Engineer: The target is an HTH marR-type domain-containing protein, with this sequence: MMANTTQIALAAWESLLRAQATIAREFEYTGDWGDVLPREYAVLHALSDADDGRRITELMEDALLTQAGVSRLVARLETRGYVERRDDPDDARACRVALTARGRETYRSLGRAHARQVREVMTRALDPQAMETLRELTEALIAASPRPDPRPDPRPSHARSQRRRPT

The starting minibinder is: MTEKEKLKARIEEAAKELVDRLAKEGKDLPLYEAYDRLMVEYLGIDDRDKYRAAKDILGLDDLFDLKDEVADVIRNARNAR

Predicted structure:
């Protein structure tokens, strides 16, 4: 008996969710995160391409970070010397969170370890063509969404003054 | 002591005991694995309702925050050795 389109769509969605959850758990439990929690690494990553830093509200909208707990993650990273708060040059009432030199060095080291782990996990099951197909299929789902990627500010640090991120 | 303060003290004491025990056994568990063991074996928090209650007592927004908050306590206990 052939499954209807609804059944096919549900199965594909559940497989995507299970794959993400299974692989994320493997990264978290088997990765070498040193003195950094996996969600703290995600904050370091979100700051890695922003030399002048980002506002917490911009971090909260990053698709690779969950919305809850960003302020707590930042506070712990600040206490440990990985990030610092700076005045926002475009708004004296706001601040930005930026990597310290220690934070950037830590990010690069953990990032190399994480990249090796990602390569191992992905190549264990998929050849390069399959990985490319996976990327294309998942990007097609994102592009078709009526609310596209919610990243708070795609511009690099040389962009004009920071603006409030659109809802 | 408030319920929050009582629970924080329980977590801190349990984390110290766990870290000391792991050190004596020569084990170095990843922090999230140590978190799982702490919650179940030392605190008796082993079902969804108990995790939610702990999150609410600590004033946290979700279970991801609970995991990171408790893992941070374990990390501090490990680093204090």
């Amino acid at each position: 008996m052939m499954a209807n389109t609804t059944q096919i769509a549900l199965a594909a969605w559940e497989s995507l969710l299970r794959a993400q959850a299974t692989i994320a758990r493997e990264f978290e439990y088997t990765g070498d995160w040193g003195d950094v929690l996996p969600r703290e690494y995600a904050v370091l990553h979100a700051l890695s391409d922003a030399d002048d830093g980002r506002r917490i509200t911009e971090l909260m909208e990053d698709a690779l970070l969950t919305q809850a707990g960003v302020s707590r993650l930042v506070a712990r990273l600040e206490t440990r010397g990985y990030v610092e708060r700076r005045d926002d040059p475009d708004d004296a009432r706001a601040c930005r969170v930026a990597l310290t030199a220690r934070g950037r060095e830590t990010y690069r080291s953990l990032g190399r370890a994480h990249a090796r782990q990602v390569r191992e996990v992905m190549t264990r099951a998929l050849d390069p063509q399959a990985m490319e197909t996976l990327r294309e299929l998942t990007e097609a789902l994102i592009a078709a969404s009526p609310r596209p990627d919610p990243r708070p500010d795609p511009r690099p640090s040389h962009a004009r003054s920071q603006r409030r991120r659109p809802t | 002591m408030t319920e929050k303060e009582k629970l924080k003290a329980r977590i801190e004491e349990a984390a110290k005991e766990l870290v000391d025990r792991l050190a004596k056994e020569g084990k170095d568990l990843p922090l999230y694995e140590a978190y799982d063991r702490l919650m179940v074996e030392y605190l008796g928090i082993d079902d969804r309702d108990k995790y939610r209650a702990a999150k609410d007592i600590l004033g946290l927004d979700d279970l991801f925050d609970l995991k990171d908050e408790v893992a941070d306590v374990i990390r501090n206990a490990r680093n204090a050795r």

Every structure and every effect on binding here is computed, not measured.

What happens to binding with the binder swap R75V?

Analyst: It likely drops sharply. In the binder's fourth helix, R75 forms a salt bridge with target E40, hydrogen-bonds to the backbone of target D35, and lies against D35, L37 and R80. Valine has neither the reach nor the charge for that job, and the variant cannot be placed reliably on the target. The starting design remains the reference, the best so far.

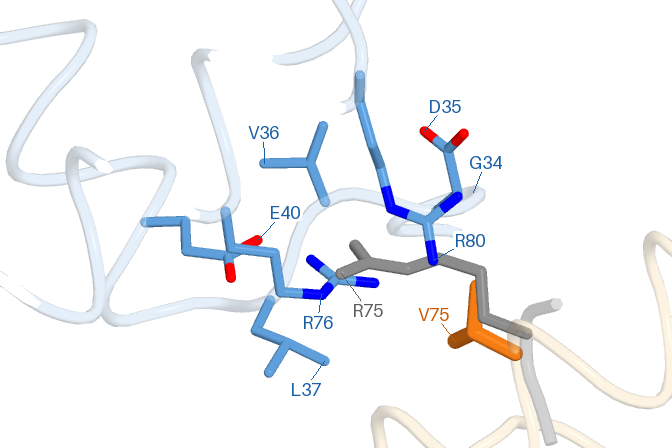
R75V is shown with target D35, L37, E40, R76 and R80, with the old side chain gray, the new one orange and target residues blue. Here and below, any dashes link polar atoms that lie close in one sampled model; some don't hold up in repeat predictions, and the text doesn't count them.

Engineer: Sort Y51K into one of three bins: stronger binder, weaker binder, or no change.

Analyst: Stronger binder, by prediction. Position 51 is in the binder's third helix, and neither tyrosine nor lysine keeps a steady contact with the target, so the interface doesn't explain the gain. Y51K joins the reference.

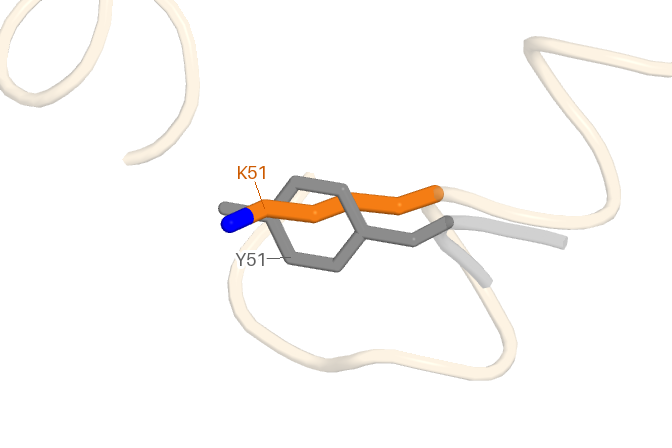
Y51K is shown with no target residue close enough to draw.

Engineer: Does D65Y do anything to binding at all?

Analyst: Yes, it is predicted to weaken it. Binder D65, in the fourth helix, pairs its negative charge with target R39. Tyrosine instead rests on the target loop at A68 and G69 and hydrogen-bonds to the G69 backbone. Binder P30 and E33 settle against target Y29, but binder F64 loses its backbone hydrogen bond to R39. The new contacts apparently don't repay the loosened hold on R39, and the swap is dropped.

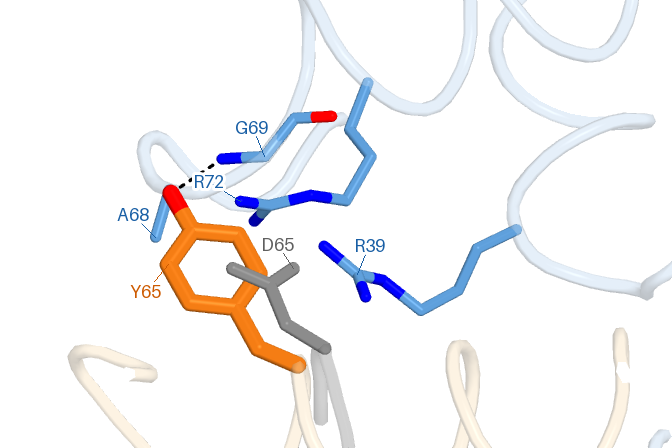
D65Y is shown with target R39, A68, G69 and R72.

Engineer: Predict the effect of D65L on complex formation.

Analyst: Complex formation is predicted to be disfavoured, so the reference stands. Leucine touches target A68 but cannot form the salt bridge with R39. Binder F64 again loses its hydrogen bond, and binder A71 comes away from target L37. Both replacements remove the charge, which suggests that an acid suits this spot better than extra hydrophobic surface.

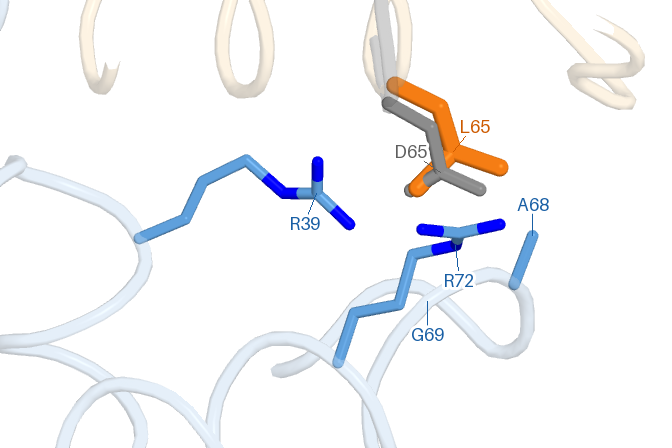
D65L is shown with target R39, A68, G69 and R72.

Engineer: How does Y32W change affinity for the target?

Analyst: It probably lowers it a great deal. Binder Y32, in the second helix, nestles against target E28, Y29 and P38, and tryptophan touches the same residues. Although binder D61 gains a contact with target A68, binder L31 and A71 leave target L37, and binder D36 no longer rests on Y29. The larger ring may push the surrounding surfaces apart. Tyrosine stays.

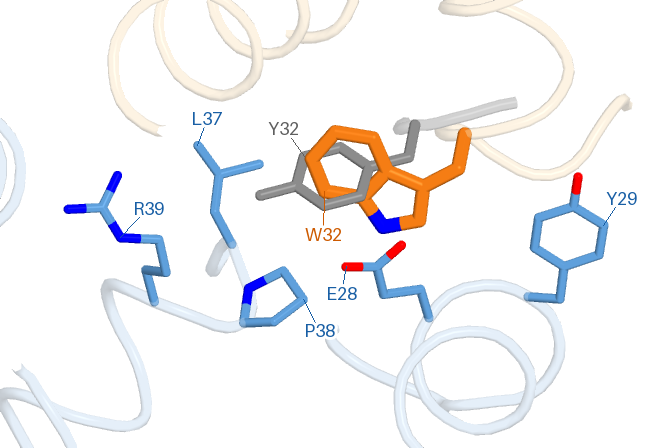
Y32W is shown with target E28, Y29, L37, P38 and R39.

Engineer: Does the F64V variant gain or lose affinity compared with the reference?

Analyst: Neither; predicted affinity is about the same. Binder F64, in the fourth helix, makes a backbone hydrogen bond to target R39, while valine simply leans against that arginine. The aromatic ring seems dispensable, but with no gain the swap isn't kept.

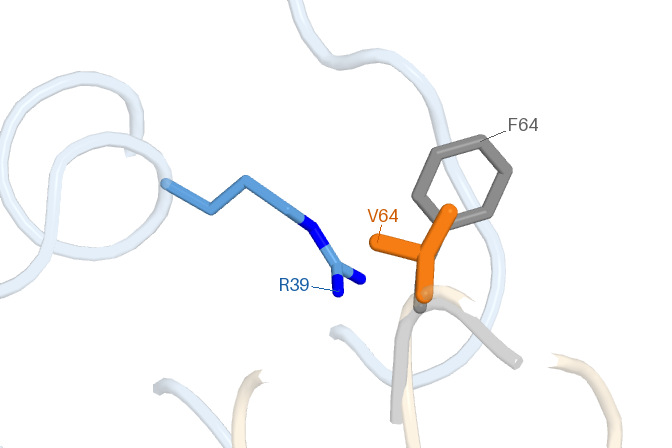
F64V is shown with target R39.

Engineer: What happens to binding in the D72E variant?

Analyst: It likely falls steeply. Binder D72, in the fourth helix, sits against target R76. Glutamate keeps that contact and adds a salt bridge to it, so the contacts don't explain the loss. The longer side chain may fit less well here despite having the same charge. The reference is unchanged.

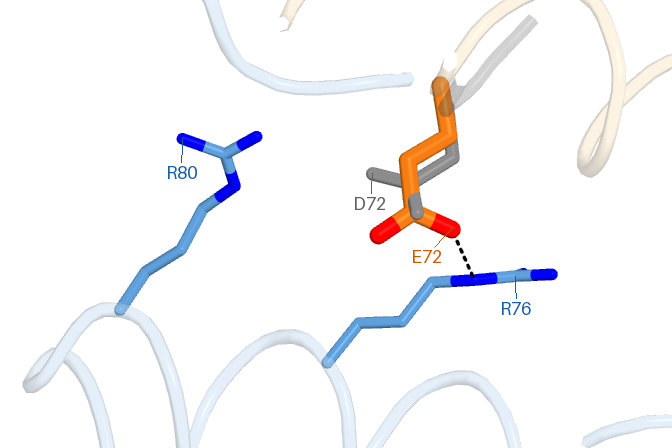
D72E is shown with target R76 and R80.

Engineer: Which bin does D72G go in: stronger, weaker, or no change?

Analyst: Much weaker, as modelled, and it is set aside. Glycine removes the side chain that met target R76 and tends to destabilize helices, and no dependable bound arrangement emerges. Together with the glutamate result, this suggests that both aspartate's size and its chemistry matter.

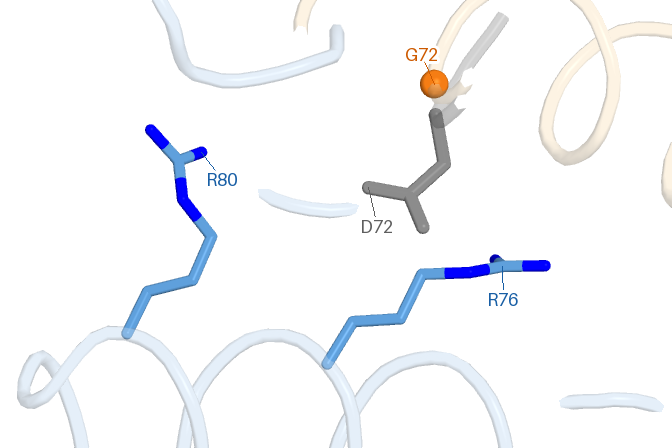
D72G is shown with target R76 and R80.

Engineer: Does P30N affect binding at all?

Analyst: Yes, it is predicted to strengthen it. Binder P30, in the loop before the second helix, only grazes target Y29. Asparagine hydrogen-bonds to the target backbone at E28, Y29 and G31, where a helix gives way to a loop. Proline has no hydrogen to donate, so an amide plausibly suits this exposed backbone better. Farther off, binder R78 gains a hydrogen bond to the target G34 backbone and a salt bridge with target D35. P30N is carried forward alongside Y51K.

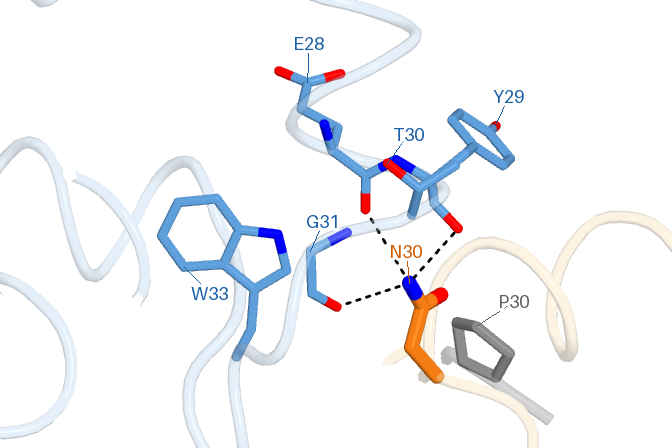
P30N is shown with target E28, Y29, T30, G31 and W33.

Engineer: What do you predict for complex formation with R75L?

Analyst: It is predicted to be strongly disfavoured. Leucine still touches target D35 but loses arginine's backbone hydrogen bond, its salt bridge with E40 and its contacts with L37 and R80. Binder D61 picks up target A68, while binder L31 and A71 slip off target L37 and binder D36 stops resting on Y29. A hydrophobic side chain seems a poor substitute in this polar site, and arginine stays.

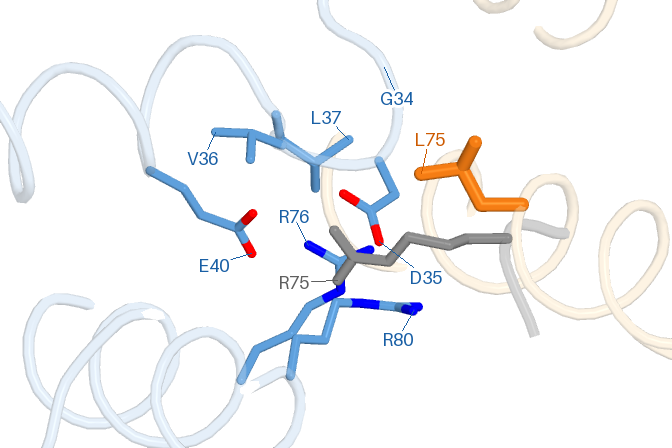
R75L is shown with target D35, L37, E40, R76 and R80.

Engineer: How do L31N and K67E together change affinity?

Analyst: They probably lower it. In the binder's second helix, N31 touches target L37 as leucine did, though it is a more polar partner. In the fourth helix, K67 only brushes target E28 and Y29. Glutamate there forms salt bridges with target R25 and R39 and lies against Y29 with a hydrogen bond, but sits near the like-charged E28.

Binder Y32 also gains contact and a hydrogen bond with R39, while binder D65 loses its bridge to R39 and binder R78 lets go of target G34 and D35. New pairings may be displacing useful ones, but this round can't assign the loss to either swap. Neither is kept.

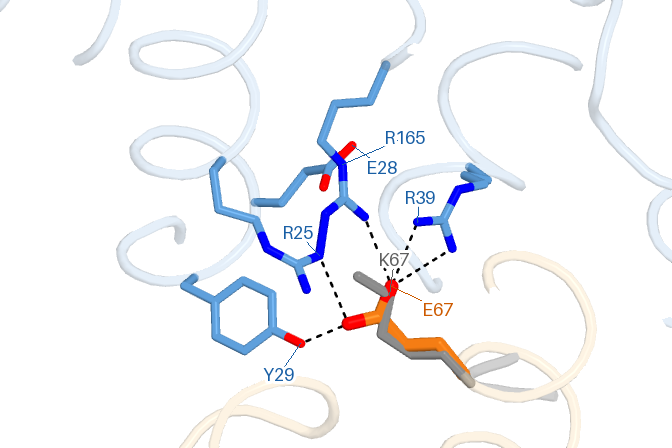
K67E is shown with target R25, E28, Y29, R39 and R165.

Engineer: Does E69R gain or lose affinity against the reference?

Analyst: It loses a lot of predicted affinity. Binder E69, in the fourth helix, forms a salt bridge with target R76, whereas arginine finds no lasting contact. Reversing the charge presumably turns attraction into repulsion on this arginine-rich target helix. Glutamate is retained.

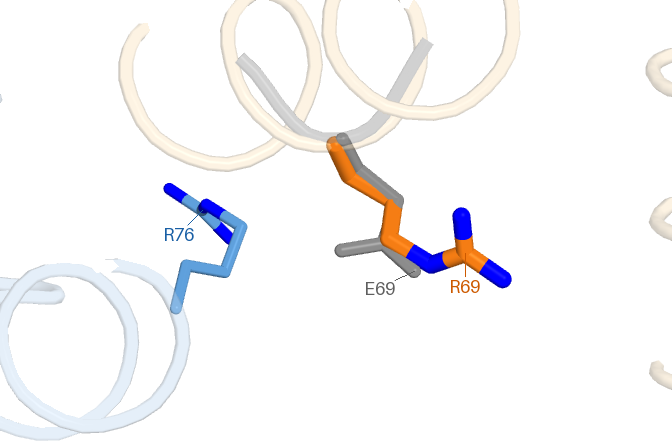
E69R is shown with target R76.

Engineer: What happens to binding with R75Y?

Analyst: It likely goes far down, so the reference holds. Tyrosine is large and can hydrogen-bond, but it lacks the positive charge that pairs with target E40, and the model finds no convincing placement for the binder. Valine, leucine and tyrosine all point to a need for arginine's reach and charge, even with target R76 and R80 nearby.

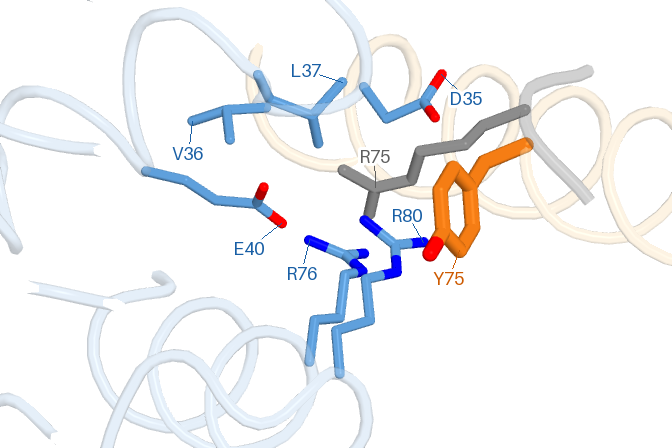
R75Y is shown with target D35, L37, E40, R76 and R80.

Engineer: Sort E17K plus K55R: stronger, weaker, or no change.

Analyst: Essentially no change is expected. These positions are in the binder's first and third helices, and neither engages the target steadily before or after, which fits the outcome. Binder A71 loses its contact with target L37 at no clear cost. The pair is left out.

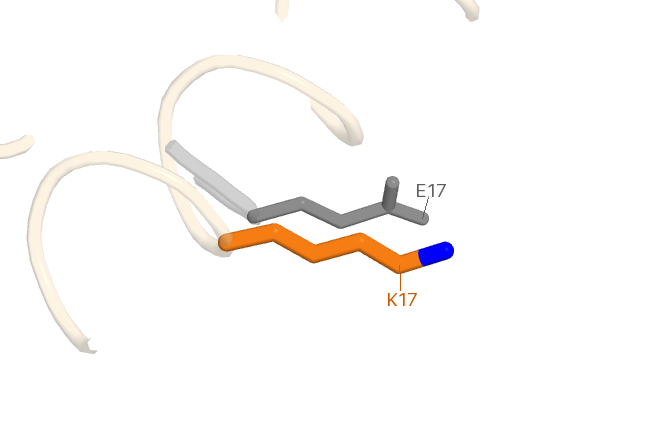
E17K is shown with no target residue close enough to draw.

Engineer: Does A71V do anything to binding?

Analyst: Yes, it weakens it greatly in the prediction. Binder A71, in the fourth helix, lies against target L37, and so does valine. However, binder L31 loses L37, binder N30 loses its hydrogen bond to target G31, and binder R78 loses its bridge to target D35. The branched side chain may crowd a spot with room for only a methyl group. Alanine stays.

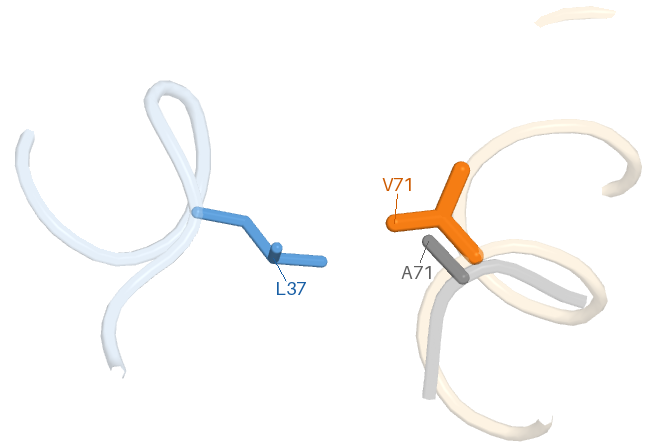
A71V is shown with target L37.

Engineer: Predict how K67Y affects complex formation.

Analyst: It is predicted to be heavily disfavoured, and the swap is discarded. Binder K67 has only glancing contact with target E28 and Y29, yet with tyrosine no reliable complex appears. Those light contacts don't account for so large a loss, though a rigid ring may not fit where flexible lysine does.

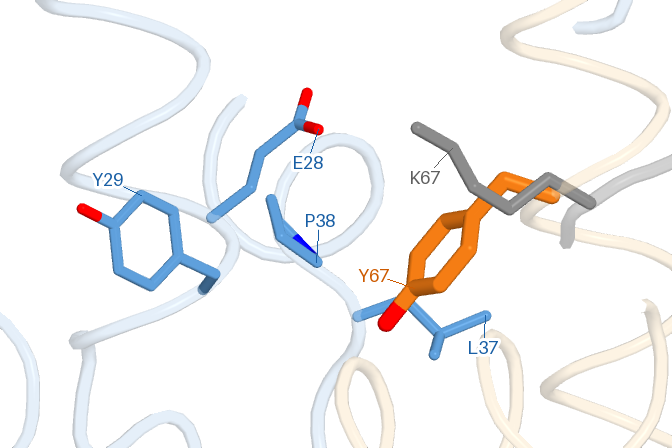
K67Y is shown with target E28, Y29, L37 and P38.

Engineer: How do E33Q and F64S together change affinity?

Analyst: They probably raise it. Binder E33, in the second helix, hardly reaches target Y29, while glutamine hydrogen-bonds to its backbone, plausibly because an amide can donate where a carboxylate cannot. Binder S64 keeps both the backbone hydrogen bond and the close contact that phenylalanine has with target R39. The new hydrogen bond is a tempting explanation, but neither swap appears alone, so the credit can't be divided. Both enter the reference.

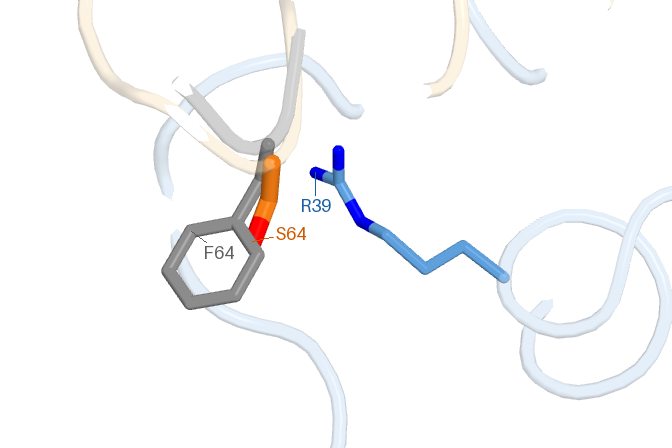
F64S is shown with target R39.

Engineer: Which design comes out best overall?

Analyst: The one carrying P30N, E33Q, Y51K and F64S. It is predicted to bind far better than the start, with a confidently modelled interface. Its sequence is: MTEKEKLKARIEEAAKELVDRLAKEGKDLNLYQAYDRLMVEYLGIDDRDKKRAAKDILGLDDLSDLKDEVADVIRNARNAR

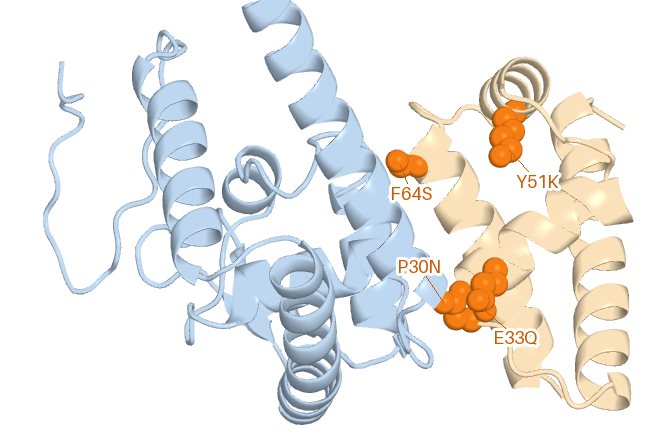
The final complex is shown with the target pale blue, the binder pale orange and the side chains that differ from the start as orange spheres.

Engineer: What does this target want from a binder?

Analyst: The predictions favour an acidic face on the binder's fourth helix to meet the target's arginines. In the final model, binder D65 pairs with R39 and R72, E69 with R76, and D72 with R76 and R80. Binder D61 and D68 add salt bridges, though neither is tested by a swap. Binder R75 supplies the long, positive side chain that reaches target E40 and the D35 backbone.

They also favour a close fit, with binder Y32 against target E28, Y29 and P38, and binder L31 and a small A71 against target L37. An amide at binder position 30, and possibly at 33, suits the target backbone around Y29. Position 64 tolerates smaller side chains, and lysine is preferred to tyrosine at 51 for reasons the contacts don't reveal.

What they disfavour in the binder is removing or reversing the charges at 65, 69 and 75, lengthening or removing the side chain at 72, and adding bulk at 32, 67 or 71, even when a swap keeps the old contacts or offers new ones.